# Designing a minibinder for a Bacteroidales acyltransferase

The target is an acyltransferase from Bacteroidales.

Target sequence: MIVELKHYILGLIMKVPFHFVRNIFINPFLGHRGDNVELCKDVEIRIPGNIYIGNNTTINKDTLLDGRGGKIIIGNCVDIAQEVRIWTLQHDYNSTDYKAVGNDVKIEDYAWIASRCTILPGVRIGKGAVVATGAVVTKDVLDYTVVGGIPARKIGVRNRDLTYKLGNQRWFH

Starting binder: DDRRRDRGRDDRDEAMRAYFLLLVAALEALERALQQHPSSSDEDGLSDERFLSGAREARRNAAKQFGFDPDELRRELRRRR

Structure prediction before any mutation:
């Protein structure tokens, strides 16, 4: 019961409608937070001590950051859209005892993860990579590569000349 | 009308203060409960020690924002209710 209350109050913090209030109360629980980070309302954070966020990064509403199986390491100028699911824990379907397997997820600088994507444990999303809407990423994505689909496959390349900053200037409805 | 604009900002500031006070009170209550009924779960990275450390820092940061210590924020909430 008390363990459930710890998670419950973290959830309450993330439901507060004022961004300033959410940040003050949630940031001390995170593994690391950079400057100019926007954690939108209703982002769900499991094991916040395993969540590391760089500078000028936006994580949009209803996204899940599940650090139960390992660290989620998010770089600078990363755009994570709404309803994204980032997992670090899964079960080995081939184990005789339903073994839980954990692995880190790393999302490099300037990556753009579009809405409703799923990122599986152990995946690296390369610098400047784009994960198209609705994709399920099961393997690493190379730098400046656009992937899409289920499972995600390469569908294009991205301009390397990225200079934008995120955090507090963009709000998608 | 400047009075209308000032009133709107004052209402927003009051709402933000209410959320600060509520969250401080909730964290204090849970911190007290953890001290009385410690959990032994260290496996998931949200041990009692890590949670208590984060909660205390969060309350300290909130008090800094109001210019009051956490005990004054808590007493302020009681007087308003």
């Amino acid at each position: 019961m008390i363990v459930e209350l710890k998670h419950y109050i973290l959830g309450l913090i993330m439901k507060v409608p004022f961004h300033f209030v959410r940040n003050i109360f949630i940031n001390p629980f995170l593994g690391h937070r950079g400057d100019n980070v926007e954690l939108c309302k209703d982002v769900e954070i499991r094991i916040p001590g395993n969540i590391y966020i760089g500078n000028n990064t936006t994580i949009n509403k209803d996204t899940l950051l599940d650090g139960r199986g390992g660290k989620i390491i998010i770089g600078n100028c990363v755009d994570i859209a709404q309803e994204v699911r980032i997992w670090t824990l899964q079960h080995d379907y081939n184990s005789t005892d339903y073994k839980a397997v954990g692995n880190d997820v790393k999302i490099e600088d300037y990556a753009w993860i579009a809405s409703r994507c799923t990122i599986l444990p152990g995946v690296r999303i390369g610098k400047g990579a784009v994960v198209a809407t609705g994709a399920v990423v099961t393997k690493d994505v190379l730098d400046y590569t656009v992937v899409g689909g289920i499972p995600a496959r390469k569908i294009g390349v991205r301009n390397r000349d990225l200079t934008y900053k995120l955090g507090n200037q963009r709000w998608f409805h | 009308d400047d009075r209308r604009r000032d009133r709107g900002r004052d209402d927003r500031d009051e709402a933000m203060r209410a959320y600060f006070l509520l969250l401080v009170a909730a964290l204090e209550a849970l911190e007290r409960a953890l001290q009385q009924h410690p959990s032994s779960s260290d496996e998931d990275g949200l041990s009692d020690e890590r949670f208590l450390s984060g909660a205390r820092e969060a309350r300290r940061n909130a008090a800094k924002q109001f210019g009051f210590d956490p005990d004054e924020l808590r007493r302020e909430l009681r007087r308003r209710r």

Every structure and outcome here is a computed prediction, and none comes from an experiment.

## Around target Lys6 and Phe18

We begin with Phe51Asp, in the binder's third helix, where the phenylalanine rests against target Lys6, Ile9 and Phe29. Predicted binding is reduced, so the starting design remains the incumbent, our best so far. The aspartate forms a salt bridge with Lys6 but gives up Ile9 and Phe29, and binder Leu46 loses its backbone hydrogen bond to Lys6. The new charge pair apparently fails to repay those losses.

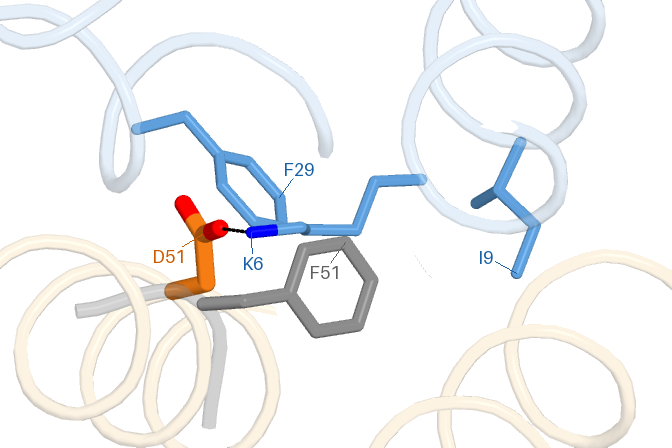
Phe51Asp beside target Lys6, Ile9 and Phe29, with the old side chain in gray, the new one in orange and target residues in blue. The close-ups each come from a single predicted structure, whose polar contacts are dashed; the text follows the consensus of the predictions, so the two can differ.

Next comes Tyr19Phe, in the second helix. The tyrosine lies along a target loop, touching Val16, Pro17 and Phe18. This version scores below the incumbent. Phenylalanine reaches the same residues, so the contacts do not explain why removing the hydroxyl matters.

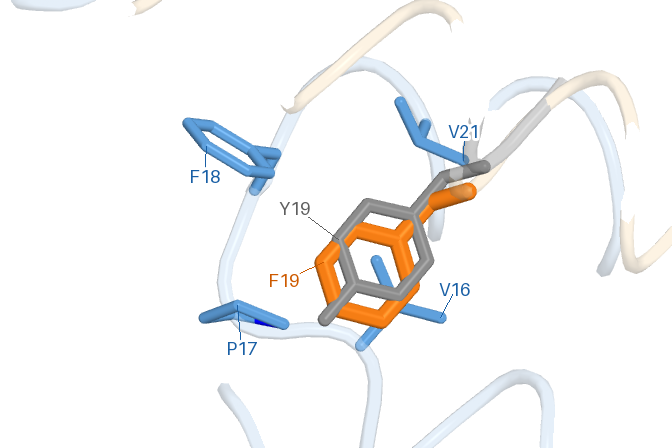
Tyr19Phe with target Val16, Pro17, Phe18 and Val21.

His37Ile changes a binder loop residue that only grazes target Ile2. Again, predicted binding is reduced. Isoleucine settles against Ile2, and the binder makes small gains elsewhere, while its Met16 loses target Phe20. The cause is unclear, but notice that a closer hydrophobic contact does not guarantee a better design.

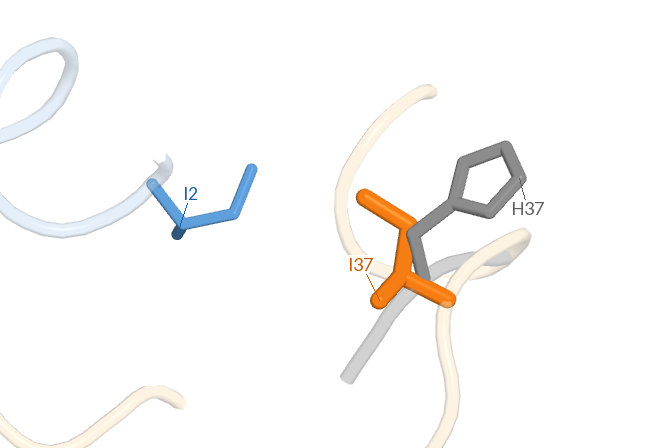
His37Ile next to target Ile2.

## The face bearing target Ile9, Phe25 and Pro28

Now consider Leu23Lys. This leucine, in the middle of the second helix, touches target Ile13 and Phe25. The design scores far below the incumbent, and the prediction can no longer place the binder with confidence. We have no new contacts to inspect, but burying a charge among nonpolar side chains is a likely cause.

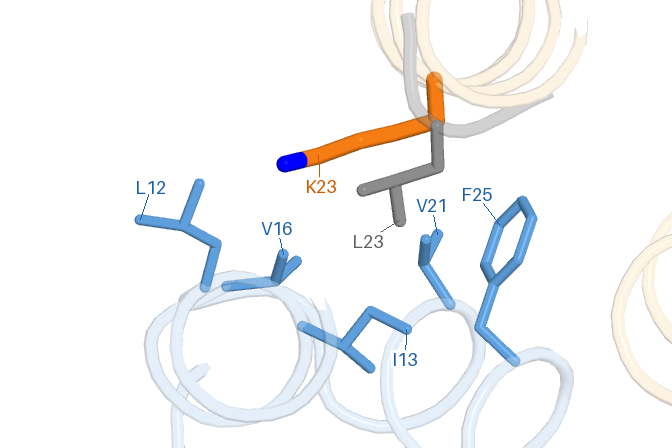
Leu23Lys among target Leu12, Ile13, Val16, Val21 and Phe25.

Over on the third helix, Glu57Phe replaces a glutamate that leans on target Pro28. Predicted binding is sharply reduced. The ring still meets Pro28, while binder Phe20, Leu34 and Leu46 lose touch with target Phe20, Lys6 and His7, respectively. Perhaps the glutamate's charge helps, or its replacement shifts the binder; the local contact cannot tell us.

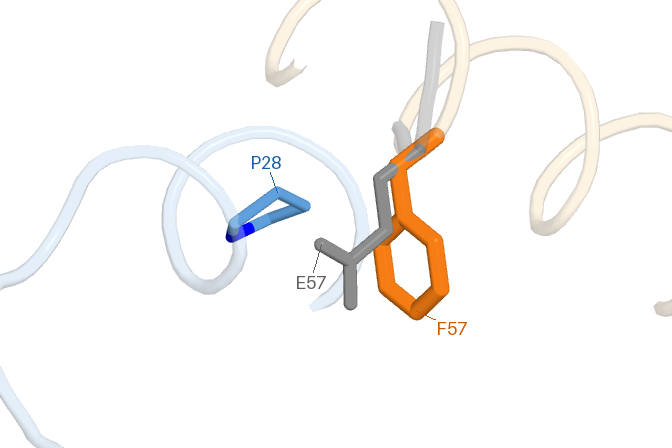
Glu57Phe beside target Pro28.

With Phe51Thr we return to the ring that covers target Lys6, Ile9 and Phe29. Predicted binding is essentially unchanged, and we keep the incumbent. Threonine only brushes Lys6 and Phe29, but binder Ser39 gains a hydrogen bond to Lys6, which may compensate. Unlike aspartate, threonine also leaves the backbone hydrogen bond from binder Leu46 intact.

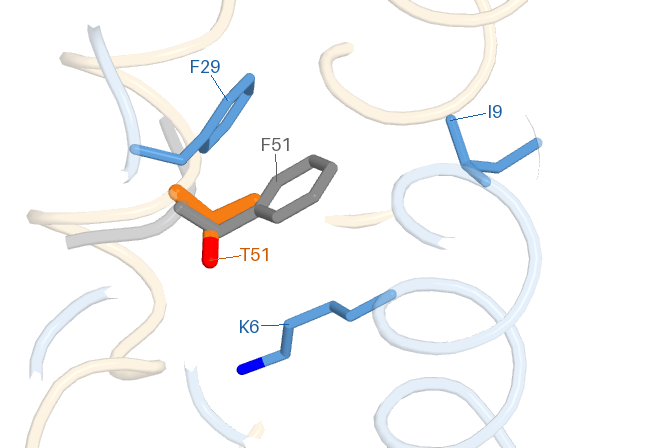
Phe51Thr with target Lys6, Ile9 and Phe29.

Leu30Phe enlarges a second-helix residue that sits against target Leu5, Lys6 and Ile9. The result is about level with the incumbent, which stays. The ring keeps those partners. Elsewhere, binder Met16 trades target Phe20 for Trp171, and other contacts come and go. This site seems to accommodate a larger hydrophobic group without rewarding it.

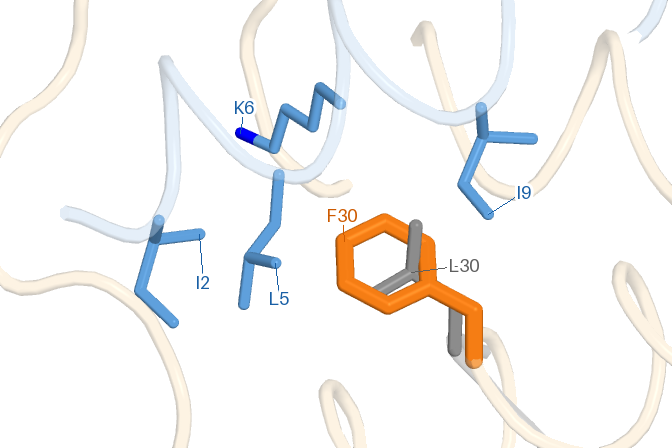
Leu30Phe near target Ile2, Leu5, Lys6 and Ile9.

## The two ends of the binder's second helix

Tyr19Ile revisits the tyrosine lying across target Val16, Pro17 and Phe18. It scores below the incumbent. Isoleucine misses Pro17, and binder Leu23 and Leu46 lose target Ile13 and His7. Since phenylalanine also fell short, the loop may favor the whole tyrosine, with both its reach and its polar tip.

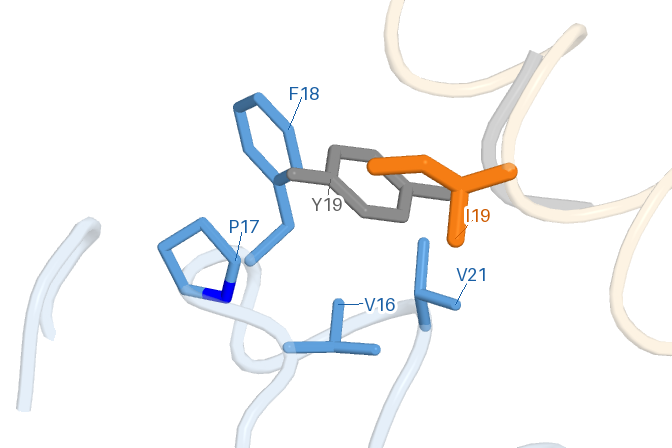
Tyr19Ile with target Val16, Pro17, Phe18 and Val21.

The next step combines Arg12Lys, Leu34Gly and Glu57Gln. At opposite ends of the second helix, Arg12 touches target Phe18 and Leu34 touches target Ile2 and Lys6; on the third, Glu57 meets target Pro28. Together, the substitutions greatly reduce predicted binding. Lysine scarcely reaches Phe18, glycine makes no lasting contact, and glutamine keeps Pro28. Glycine removes a hydrophobic side chain and tends to destabilize helices, but we cannot single it out, especially as this step also removes the charge at binder position 57.

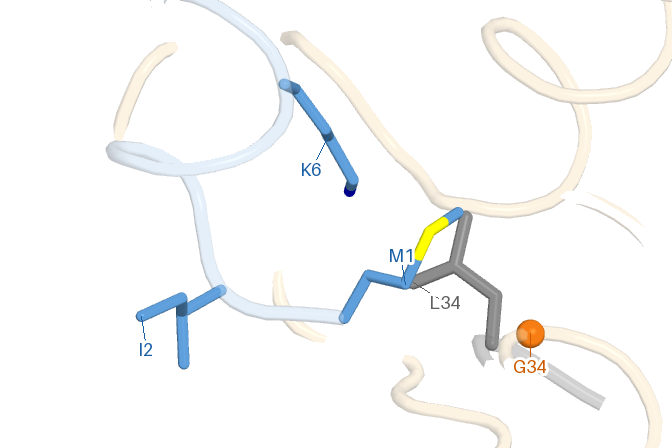
Leu34Gly near target Met1, Ile2 and Lys6.

Then we try Leu34Ile alone, reshaping the side chain that meets target Ile2 and Lys6. Predicted binding is improved, and this design becomes the incumbent. Isoleucine keeps both partners, and binder Met16 picks up target Trp171. That contact also appeared with Leu30Phe, to no overall benefit, so it is a weak explanation. Branching closer to the backbone may simply fit better here.

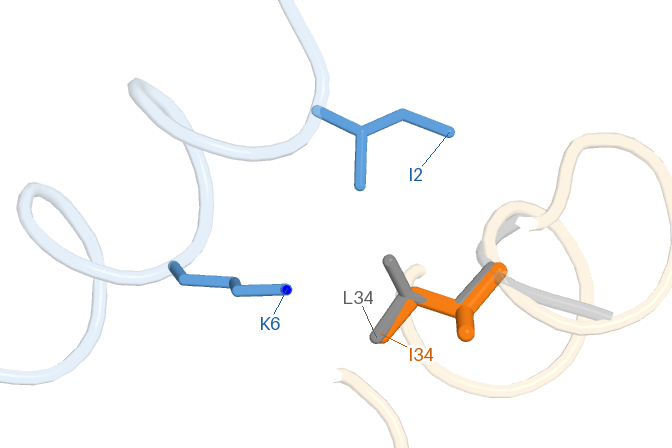
Leu34Ile against target Ile2 and Lys6.

## Target Phe25, Phe29 and the binder's connecting loop

On that background we make Phe20Ile, Asp44Tyr and Arg50Tyr. Binder Phe20, in the second helix, touches target Phe20, Val21, Ile24 and Phe25. Asp44, in the loop, skims target Val3 and Ile47, while Arg50, in the third helix, hardly reaches target Gly49. The combination scores above the incumbent, and all three substitutions carry forward.

The binder's new Ile20 keeps target Val21 and Phe25, and its Phe66 now meets target Ile24. Tyr44 lies against target Val3 and His7. Tyr50 rests on target Phe29 and hydrogen bonds to its backbone. Binder Ala33 and Glu43 also reach target Ile2 and Val3, although Ile34 lets go of Ile2. Replacing marginal charged residues with rings that reach the target plausibly helps, but this step cannot divide the credit.

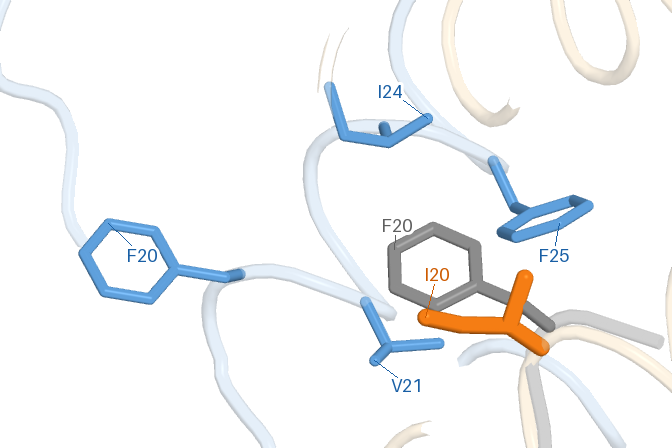
Phe20Ile with target Phe20, Val21, Ile24 and Phe25.

Met16Gln, Leu23Ile and Gly54Ala come next. In the second helix, Met16 touches target Phe18 and Val21, and Leu23 touches target Ile13 and Phe25. Gly54, in the third, makes only glancing contact with target Pro28 and Phe29. We see no real change in predicted binding, so none is kept. Glutamine and isoleucine retain their predecessors' partners, and alanine makes fuller contact with Pro28 and Phe29. Isoleucine's tolerance here, set beside the lysine result, suggests that binder position 23 chiefly needs to be nonpolar.

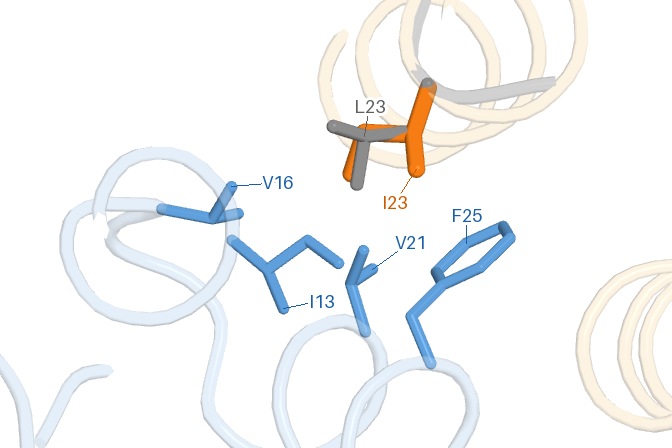
Leu23Ile among target Ile13, Val16, Val21 and Phe25.

Now we isolate Gly54Ala, at the glycine just within reach of target Pro28 and Phe29. It scores about the same as the incumbent, and the glycine stays. The added methyl group nestles against both residues, and alanine generally suits a helix, yet the gain is evidently too small to register.

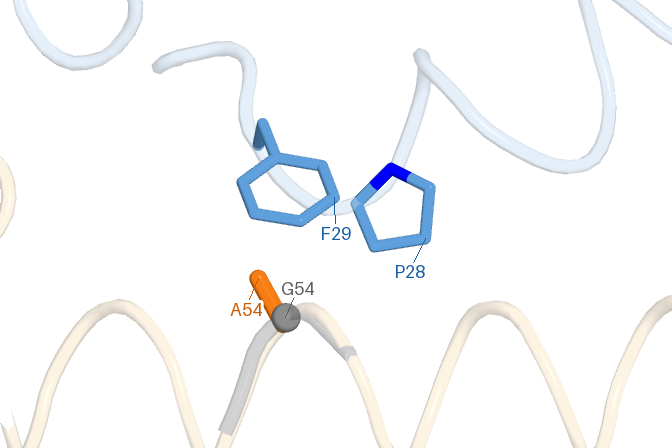
Gly54Ala beside target Pro28 and Phe29.

The following step joins Tyr44Asp, Leu46Met and Phe66Glu. In the binder's loop, Tyr44 touches target Val3 and His7, while Leu46 touches target Lys6, His7 and Leu10 and hydrogen bonds to Lys6 through its backbone. Phe66, in the third helix, meets target Ile24. Predicted binding is about unchanged, and the incumbent stands.

Methionine preserves the leucine's interactions, aspartate merely grazes target Ile47, and glutamate finds no stable partner. The binder's hold on target Ile2 and Val3 loosens, but its Tyr50 adds a hydrogen bond to the backbone of target Gly49, and its Met16 regains target Phe20. So Tyr44 and Phe66 look dispensable in this combination, possibly because the gains offset the losses.

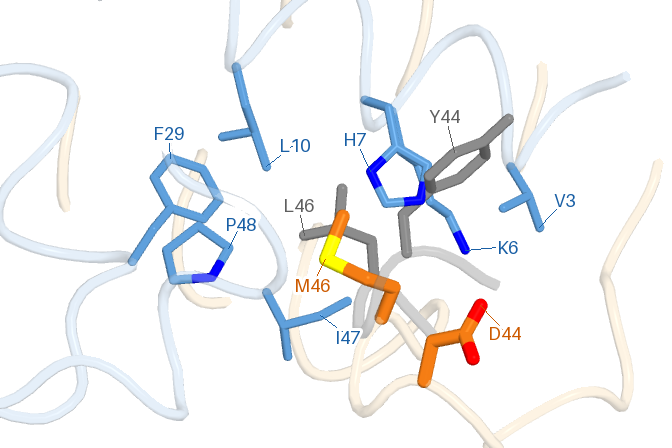
Leu46Met and Tyr44Asp with target Val3, Lys6, His7, Leu10, Phe29, Ile47 and Pro48.

## The contacts of binder positions 51 and 16

Phe51Leu puts an aliphatic side chain in place of the ring touching target Lys6, Ile9 and Phe29. This design scores far below the incumbent. Leucine keeps only Lys6, and binder Leu27, Ala33 and Ile34 lose target Ile9, Ile2 and Lys6, respectively, with some gains elsewhere. Size and hydrophobicity alone cannot explain this, because the smaller threonine was tolerated, albeit in the starting design. The outcome may depend on how the surrounding interface adjusts to each replacement.

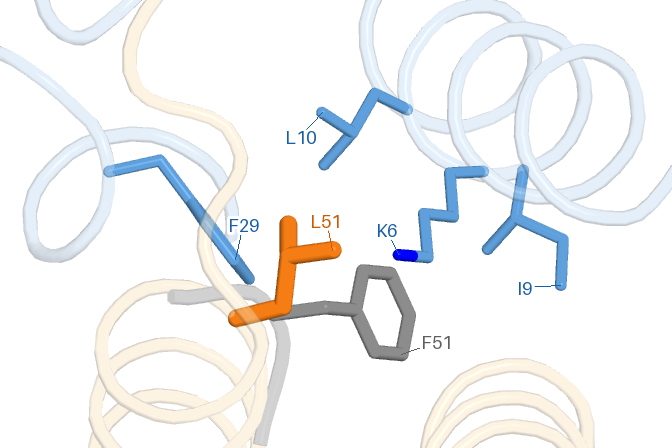
Phe51Leu near target Lys6, Ile9, Leu10 and Phe29.

Met16Gln, on its own, changes the second-helix residue that touches target Phe18 and Val21. Predicted binding holds steady, and we retain the methionine. Glutamine reaches the same pair, suggesting that a long, flexible side chain serves here even with a polar end.

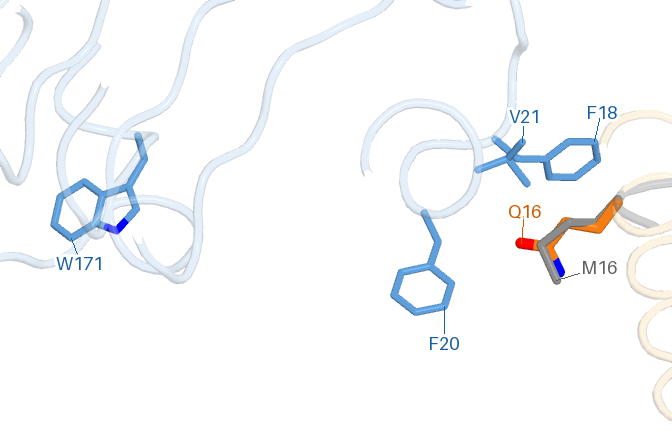
Met16Gln with target Phe18, Phe20, Val21 and Trp171.

## The whole interface

The best design overall carries Phe20Ile, Leu34Ile, Asp44Tyr and Arg50Tyr. Its predicted binding is improved over the start, and its interface is modelled with confidence.

Final binder: DDRRRDRGRDDRDEAMRAYILLLVAALEALERAIQQHPSSSDEYGLSDEYFLSGAREARRNAAKQFGFDPDELRRELRRRR

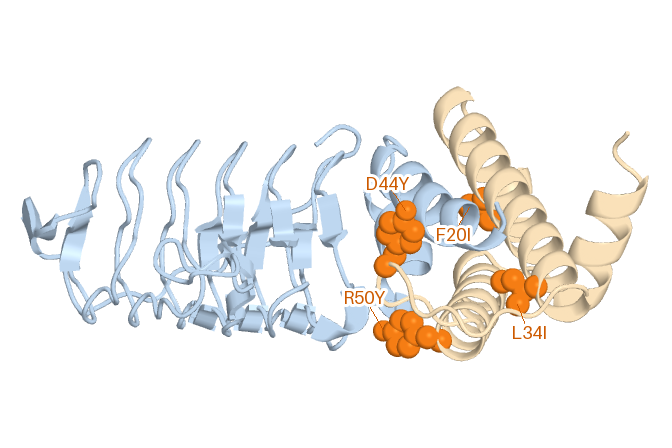
The final complex, with the target in pale blue, the binder in pale orange and side chains that differ from the start as orange spheres.

So what does this target want? The predictions favor a nonpolar stripe along the binder's second helix, with Ile20, Leu23, Val24 and Leu27 gathered around target Phe25, and Leu30 and Ile34 continuing toward target Lys6. Position 23 appears to need a hydrophobic side chain, and isoleucine does better than leucine at 34. Against the target's Val16 to Phe18 loop, tyrosine is the preferred residue at binder position 19.

Target Lys6 is held by binder Leu46 through a backbone hydrogen bond, by Asp48 through a salt bridge, and by the ring of Phe51. Nearby, binder Tyr50 offers target Phe29 both a ring and a hydrogen bond, though its benefit is seen only together with Ile20 and Tyr44. Glutamate remains the safest choice at binder position 57, while positions 16, 30 and 54 allow some latitude.

The predictions argue against lysine at binder position 23, aspartate or leucine at 51, phenylalanine at 57, phenylalanine or isoleucine at 19, and isoleucine at 37. They also disfavor combining Arg12Lys, Leu34Gly and Glu57Gln. Above all, they favor preserving the fit of the whole interface over adding any one attractive contact.